Side-chain changes in a minibinder against SsrA-binding protein

SsrA-binding protein (SmpB) is the bacterial protein that works with tmRNA to rescue stalled ribosomes. The site considered here combines an arginine-rich helix near its N-terminus with an extended segment and a helix near its C-terminus. All structures and effects described are computed, and none is measured by experiment.

Target sequence: MSKKNKVQQKQSGTVVNNRRARRNYEVLDSVEAGLVLTGTEIKAIREGRVNLSDAYGKPEGGELWLMNMHIAQYSAGSSNNHEPTRPRKLLLHKDEIIRLSRQVSERGLTLVPMRLYIRRHRAKVELAVARGRKLYDKRRAMIDREREREALQAVRR

Starting binder, 64 residues: GTEVDLEIELSSLDISVAEVLVILQSEVDSEPGDRFNVTLVNDSGETRTLTVVVDDSGFHEVEQ

Folding the sequences together gives this model.
């Protein structure tokens, strides 16, 4: 039996997750958007040298822009290298731009990139309408639940 | 850093700032420069707000 592992398949499967956003936000809606990137930006992303943690979507001028996404300059790049945090236009259908722009005009909602990936040699981002998660004091709730349980047991006797 | 609006549900608003910071440290992912605008809410719908920033030494309340 012969095994042939073709791990050399193109880096089109590169995926970068925004783990901090997944932890801190509740996602209400999401869409896939395109990004137009330079050759040096694509190469840096394939090396994993991109940071989504501070990135957000911003409506401006009838378009949506991905702000604060950091793509490190490509190590073998020349004077044609990119600015790491340049604003990047998000490629979406017009009705999606209108819908998302309306949603994030609501207080407490933010456009957050959840993932960046390469699909069929194009850069794509999962763009979410999100708000901060609701939290609770797990330690106090656990103590209160135990006290209530003990009180109920005492009454039943 | 990011700026996130959070809500913490509590049985009582009689909670110290230090305890709120412990809840945040356990629940959120953070980096220096992050900011959290926190609303505490009890069962009666009463609220209390605080602003928390993160630096190299951890989570700190700042004046609103």
């Amino acid at each position: 039996m012969s095994k042939k592992n073709k791990v050399q398949q193109k880096q089109s499967g590169t995926v970068v997750n925004n783990r901090r956003a997944r932890r801190n936000y509740e996602v209400l809606d999401s869409v896939e958007a395109g990004l137009v990137l330079t050759g040096t930006e694509i190469k840096a992303i394939r090396e994993g040298r991109v940071n989504l943690s501070d990135a957000y979507g911003k409506p401006e001028g009838g378009e949506l822009w991905l702000m604060n996404m950091h793509i490190a300059q490509y190590s073998a790049g020349s004077s044609n290298n990119h600015e790491p945090t340049r604003p990047r236009k998000l490629l979406l259908h017009k009705d999606e731009i209108i819908r998302l722009s309306r949603q994030v005009s609501e207080r407490g909602l933010t456009l957050v990139p959840m993932r960046l990936y390469i699909r069929r040699h194009r850069a794509k981002v999962e763009l979410a309408v999100a708000r901060g998660r609701k939290l609770y004091d797990k330690r106090r709730a656990m103590i209160d639940r135990e006290r209530e349980r003990e009180a109920l047991q005492a009454v039943r006797r | 850093g990011t700026e996130v609006d959070l809500e913490i549900e509590l049985s009582s608003l009689d909670i110290s700032v230090a305890e709120v910071l412990v809840i945040l440290q356990s629940e959120v992912d953070s980096e220096p420069g992050d900011r959290f605008n926190v609303t505490l809410v009890n069962d009666s719908g009463e609220t209390r707000t605080l602003t928390v920033v993160v630096d190299d030494s951890g989570f700190h309340e700042v004046e609103q």

The binder's first strand runs along the extended segment, with E7 and E9 hydrogen-bonded, backbone to backbone, to target L135. Its helix and the following loop meet target R20, R23, N24 and R133. Each design modifies the best binder so far, called the parent.

The model says that I15R with F36L greatly weakens the interface. In the parent, loop residue I15 has no lasting target contact, and F36 on the second strand only grazes target N24. The variant cannot be placed reliably on the target, which these sparse contacts do not explain.

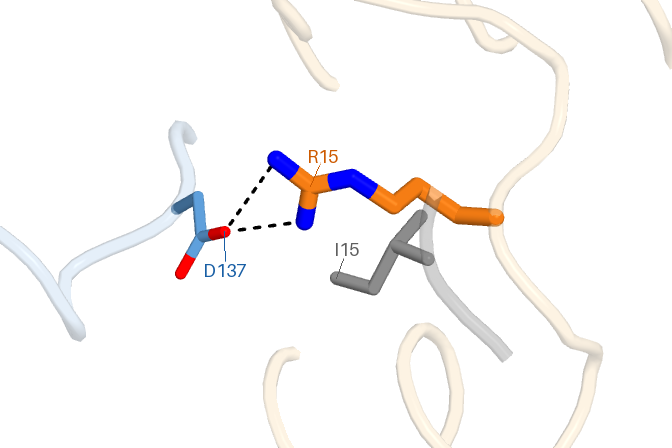
I15R near target D137, with the old side chain in gray, the new one in orange and the target in blue. The close-ups each come from a single predicted structure, whose polar contacts are dashed; the discussion ignores those that don't recur across predictions.

T2N with E7W is estimated to diminish binding sharply, leaving no dependable bound arrangement. On the parent's first strand, T2 lightly touches target R20, S53 and D54, while E7 bonds to target L135. Tryptophan could in principle make the same backbone bond, so the cause is unclear.

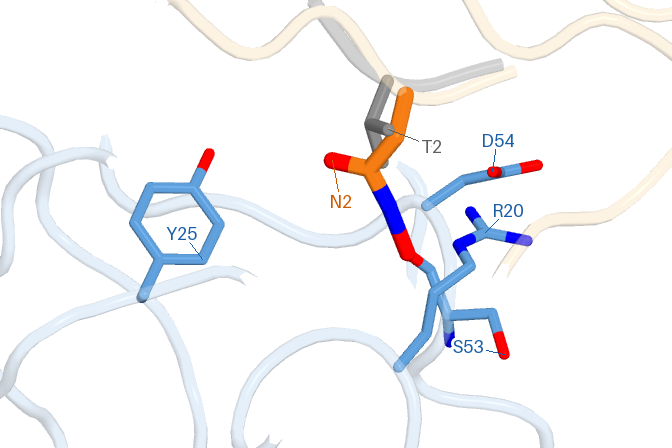
T2N with target R20, Y25, S53 and D54.

With T2Y, E9R and S26A, predicted binding drops. The larger Y2 lies against target R20, Y25 and D54 and hydrogen-bonds to N24. R9 and helix residue A26 keep their backbone bonds to target L135 and R23, respectively. Added contacts thus do not ensure a gain, and a new positive charge beside this basic site may offset them.

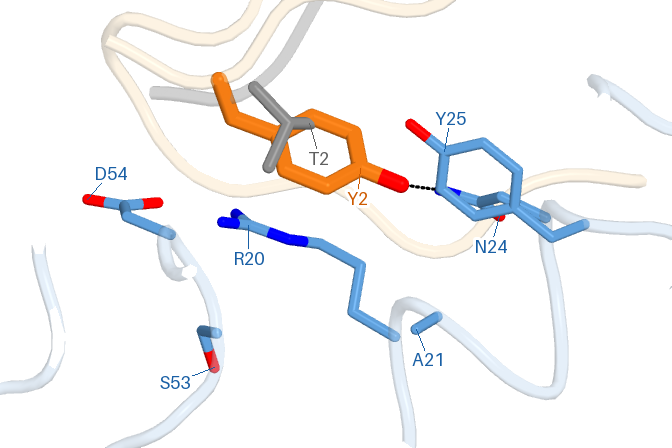
T2Y with target R20, A21, N24, Y25, S53 and D54.

The first-strand pair E3D and I8L is computed to be strongly unfavorable. E3 only brushes target Y25, whereas I8 rests on target L135 and Y136, and the variant has no well-defined position. Losing a beta-branched side chain, which suits a strand, may matter, but the two changes are not separated.

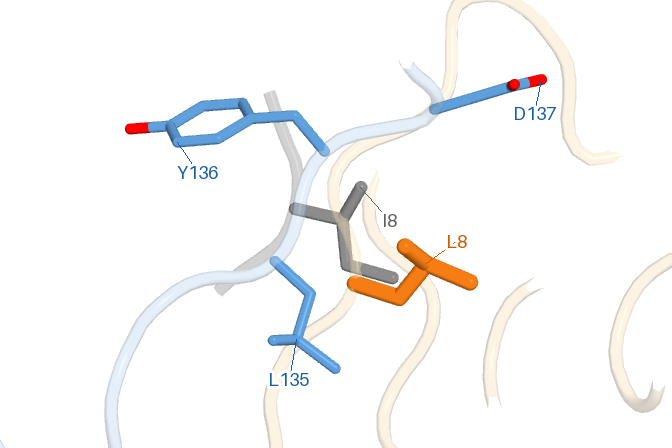
I8L with target L135, Y136 and D137.

According to the model, E27A with D29F severely weakens the interface, and no credible complex emerges. In the parent, helix residue E27 forms salt bridges with target R133 and K138, and loop residue D29 sits against target R20 and R23. Removing both acids probably sacrifices attraction to this positive surface.

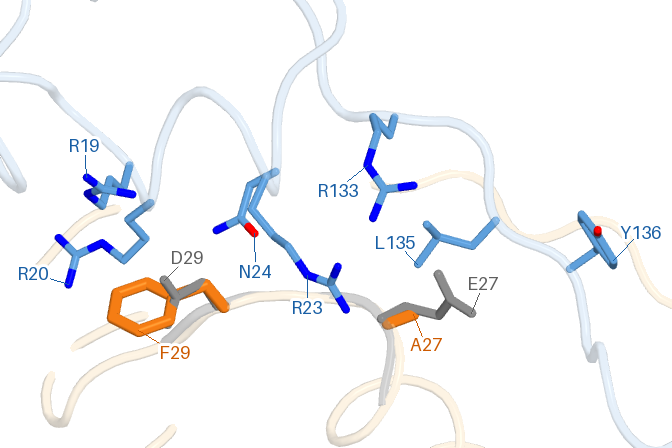
D29F and E27A, overlaid on the parent's pose, with target R19, R20, R23, N24, R133, L135 and Y136.

V4A with E9K greatly diminishes estimated binding and leaves the binder's placement uncertain. Alanine offers less nonpolar surface where first-strand V4 meets target Y25. Lysine reverses the charge at position 9 near target K134, so either change could contribute.

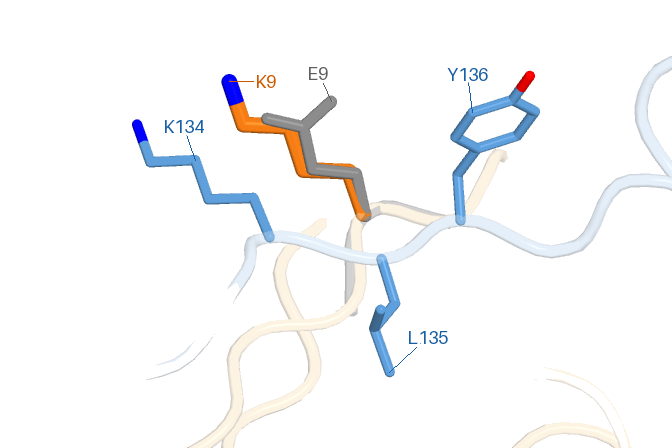
E9K, overlaid on the parent's pose, with target K134, L135 and Y136.

With E9Q and E31D, modelled binding holds about steady. Q9 keeps the backbone bond to target L135, suggesting that this position does not need a negative charge. In the loop, the shorter D31 retains the salt bridge to target R20 and avoids the close approach of E31 to target D54, another acid. The starting binder remains the parent.

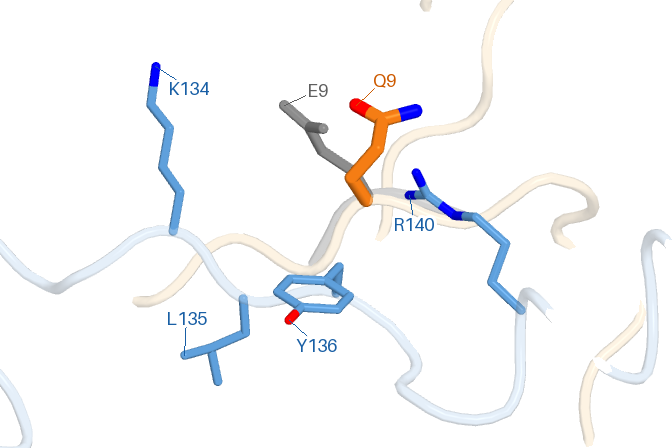
E9Q with target K134, L135, Y136 and R140.

The combination of V22E, I23H and D29N is predicted to be highly unfavorable, with no settled binding mode. In the parent's helix, V22 and I23 lean on target R139 and D137, respectively. Polar replacements may spoil that packing, while N29 removes a negative charge beside target R20 and R23.

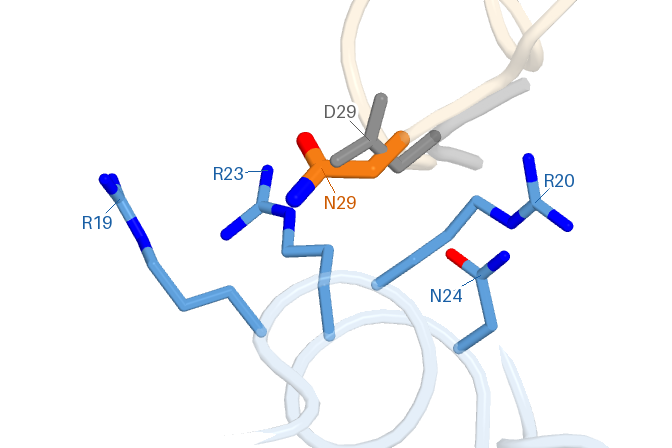
D29N with target R19, R20, R23 and N24.

The model indicates that E7D, E9Y and D29L together strengthen the interface. D7 preserves the backbone bond to target L135. Y9 also keeps its bond, adds another to the backbone of target D137, and packs against target K134 and Y136. L29 retains the contacts of D29 and reaches target R19. Elsewhere, binder L10 now meets target D137, and E27 gains a salt bridge to target R23.

Lysine and arginine have long hydrocarbon stems, which plausibly suit an aromatic ring or a leucine, although no single change can be credited. All three carry forward in the new parent.

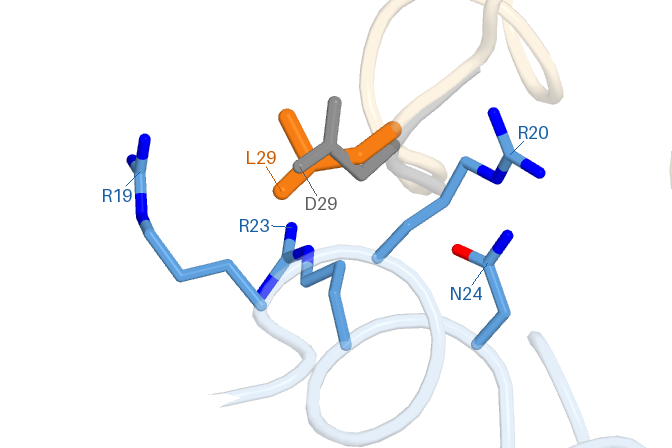
D29L with target R19, R20, R23 and N24.

G1R, T2W and Y9D are estimated to reduce binding steeply, and the variant cannot be positioned with confidence. G1 and T2 have only glancing contacts around target D54. Aspartate removes the ring that covers target K134 and Y136 and is a poor strand former, though the bulkier N-terminus could also interfere.

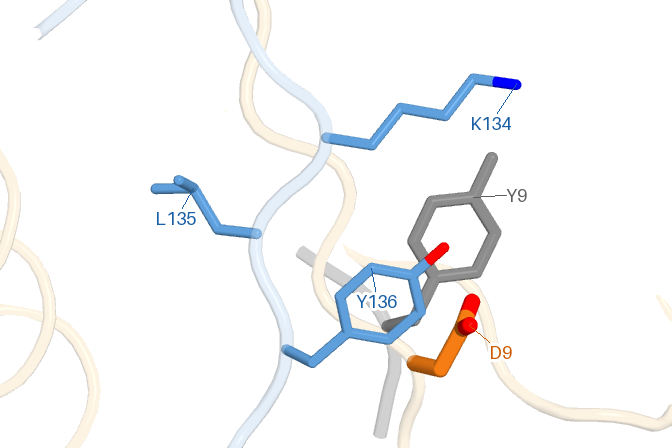
Y9D, overlaid on the parent's pose, with target K134, L135 and Y136.

With E3T, E27Y and L29R, binding falls sharply in the model, which finds no reliable complex. E3 is peripheral, but tyrosine cannot replace the salt bridges from E27 to target R23, R133 and K138. R29 would also bring a positive charge among target R19, R20 and R23, making repulsion a likely factor.

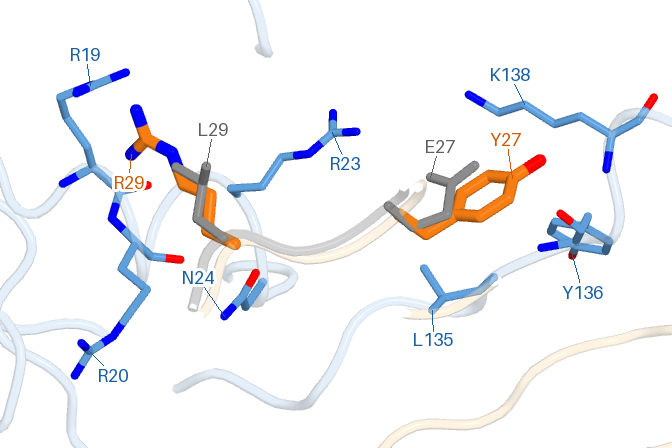
E27Y and L29R, overlaid on the parent's pose, with target R19, R20, R23, N24, L135, Y136 and K138.

D7E with L10I is computed to be favorable. The restored E7 makes the same backbone bond to target L135, and I10 touches target D137 as leucine does. A new salt bridge appears elsewhere, between binder loop residue D43 and target R140. The local contacts do not explain the gain, though beta-branched isoleucine may steady the strand. This design becomes the parent.

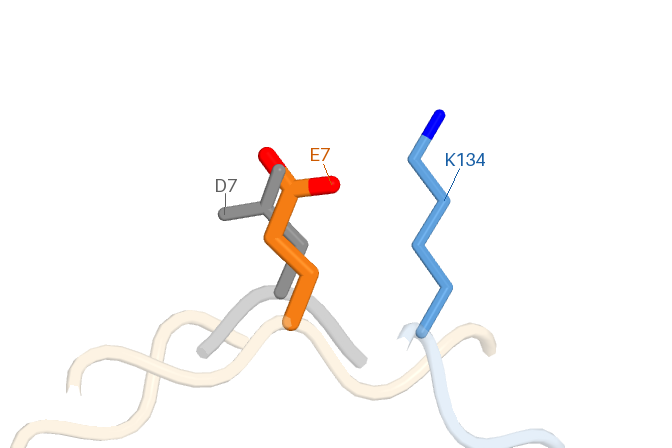
D7E with target K134.

The model says that D5Q with V28W greatly weakens the interface. On the first strand, Q5 rests on target G108, which D5 only skims. In the loop, V28 contacts target N24, while W28 also reaches Y25 and G132. However, the binder shifts, separating V4 from target Y25 and breaking both the E27 backbone bond and the L29 packing with target R23. The indole may be too large for this space.

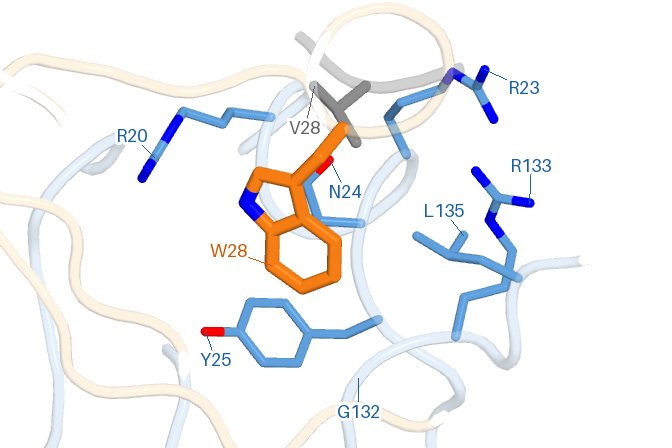
V28W with target R20, R23, N24, Y25, G132, R133 and L135.

Y9K, E31D and D34E cut estimated binding heavily, leaving no trustworthy placement. K9 exchanges the ring packed against target K134 and Y136 for a positive charge. The other changes preserve charge but alter the reach of loop residue E31 and second-strand D34, both paired with target R20. Since E31D is tolerated alongside E9Q, the other two are likelier causes.

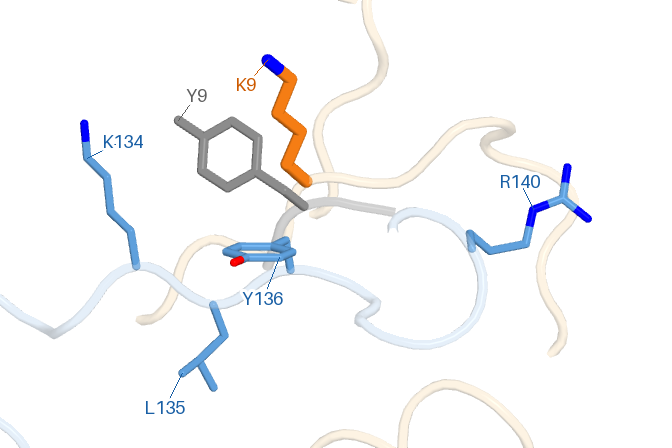
Y9K with target K134, L135, Y136 and R140.

With Y9I and L29D, predicted binding declines. I9 keeps the backbone bonds and the contact with target Y136 but loses target K134. D29 forms a salt bridge with target R19, while E27 loses its bridge to target R23. The new charge pair apparently does not make up for these losses.

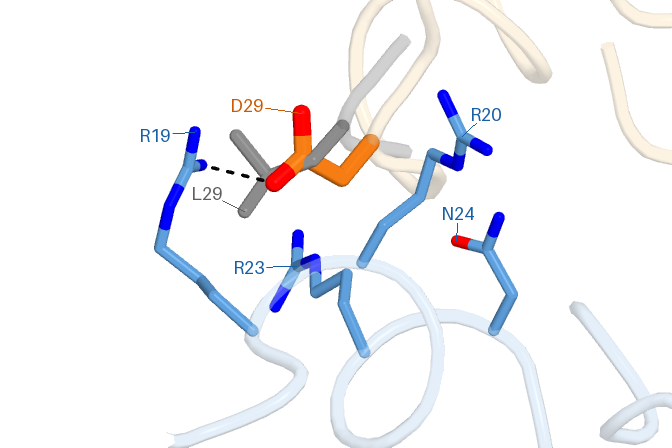
L29D with target R19, R20, R23 and N24.

I10Y with L24R is modelled as very unfavorable, and the bound arrangement is unresolved. Tyrosine may crowd the place where I10 meets target D137. Helix residue L24 has little contact with target L135, so arginine there might instead disturb the binder's own fold.

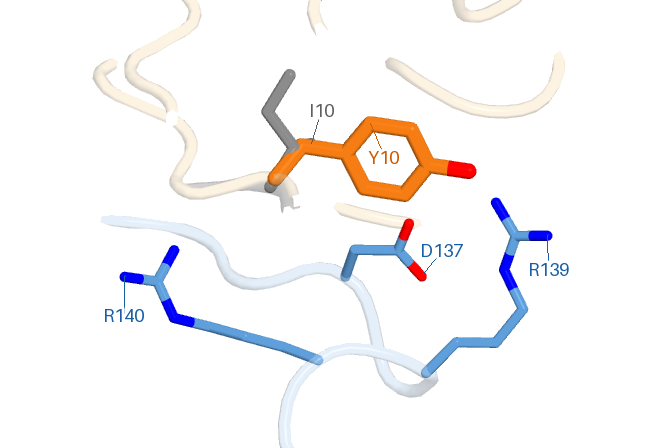
I10Y, overlaid on the parent's pose, with target D137, R139 and R140.

The model indicates that L6M, E27W and V28N severely weaken the interface, with no convincing fit to the target. In the parent, first-strand L6 lies against target G132, and V28 against target N24. Losing the E27 salt bridges to target R23 and R133 is a plausible cause, but altered packing may contribute.

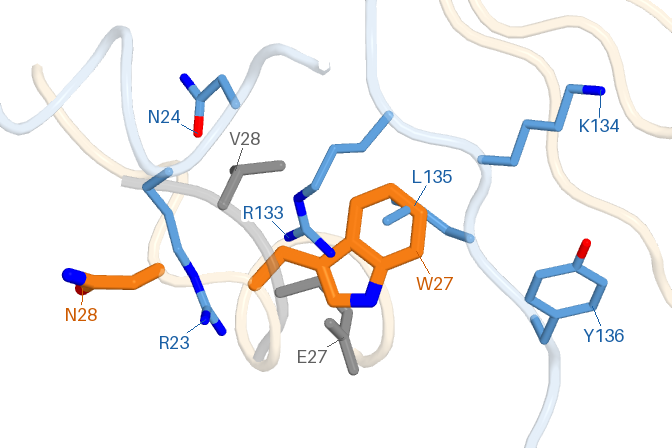
E27W and V28N, overlaid on the parent's pose, with target R23, N24, R133, K134, L135 and Y136.

The best design overall carries E9Y, L10I and D29L, with position 7 returned to glutamate. Its interface is confidently modelled, and it is predicted to bind better than the starting binder.

Final sequence: GTEVDLEIYISSLDISVAEVLVILQSEVLSEPGDRFNVTLVNDSGETRTLTVVVDDSGFHEVEQ

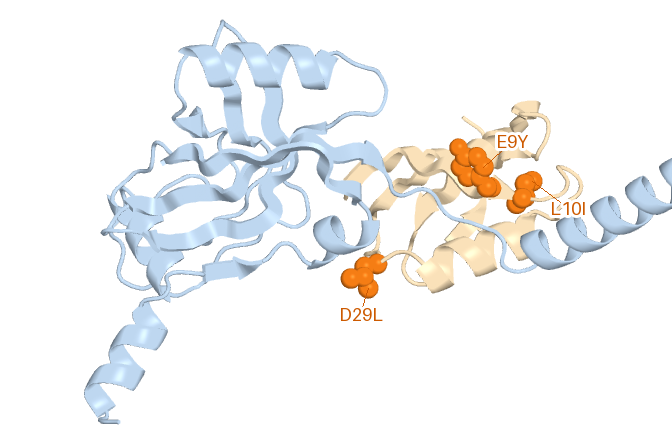
The final complex, with the target in pale blue, the binder in pale orange and the side chains that differ from the start as orange spheres.

The predictions favor a binder whose first strand pairs with the backbone of target L135 and D137, with tyrosine at position 9 covering target K134 and Y136 and aliphatic residues at 4, 6, 8 and 10. In the loop, they favor a compact valine at 28 and leucine at 29 against the target's arginine stems. Binder acids complement the surrounding charges: E27 pairs with target R23 and R133, E31 and D34 with target R20, and D43 with target R140 and R147. Because every design combines changes, these preferences remain inferences. The predictions argue against removing the acid at 27, placing positive charge at 9 or 29, and adding a bulky aromatic residue at 10 or 28.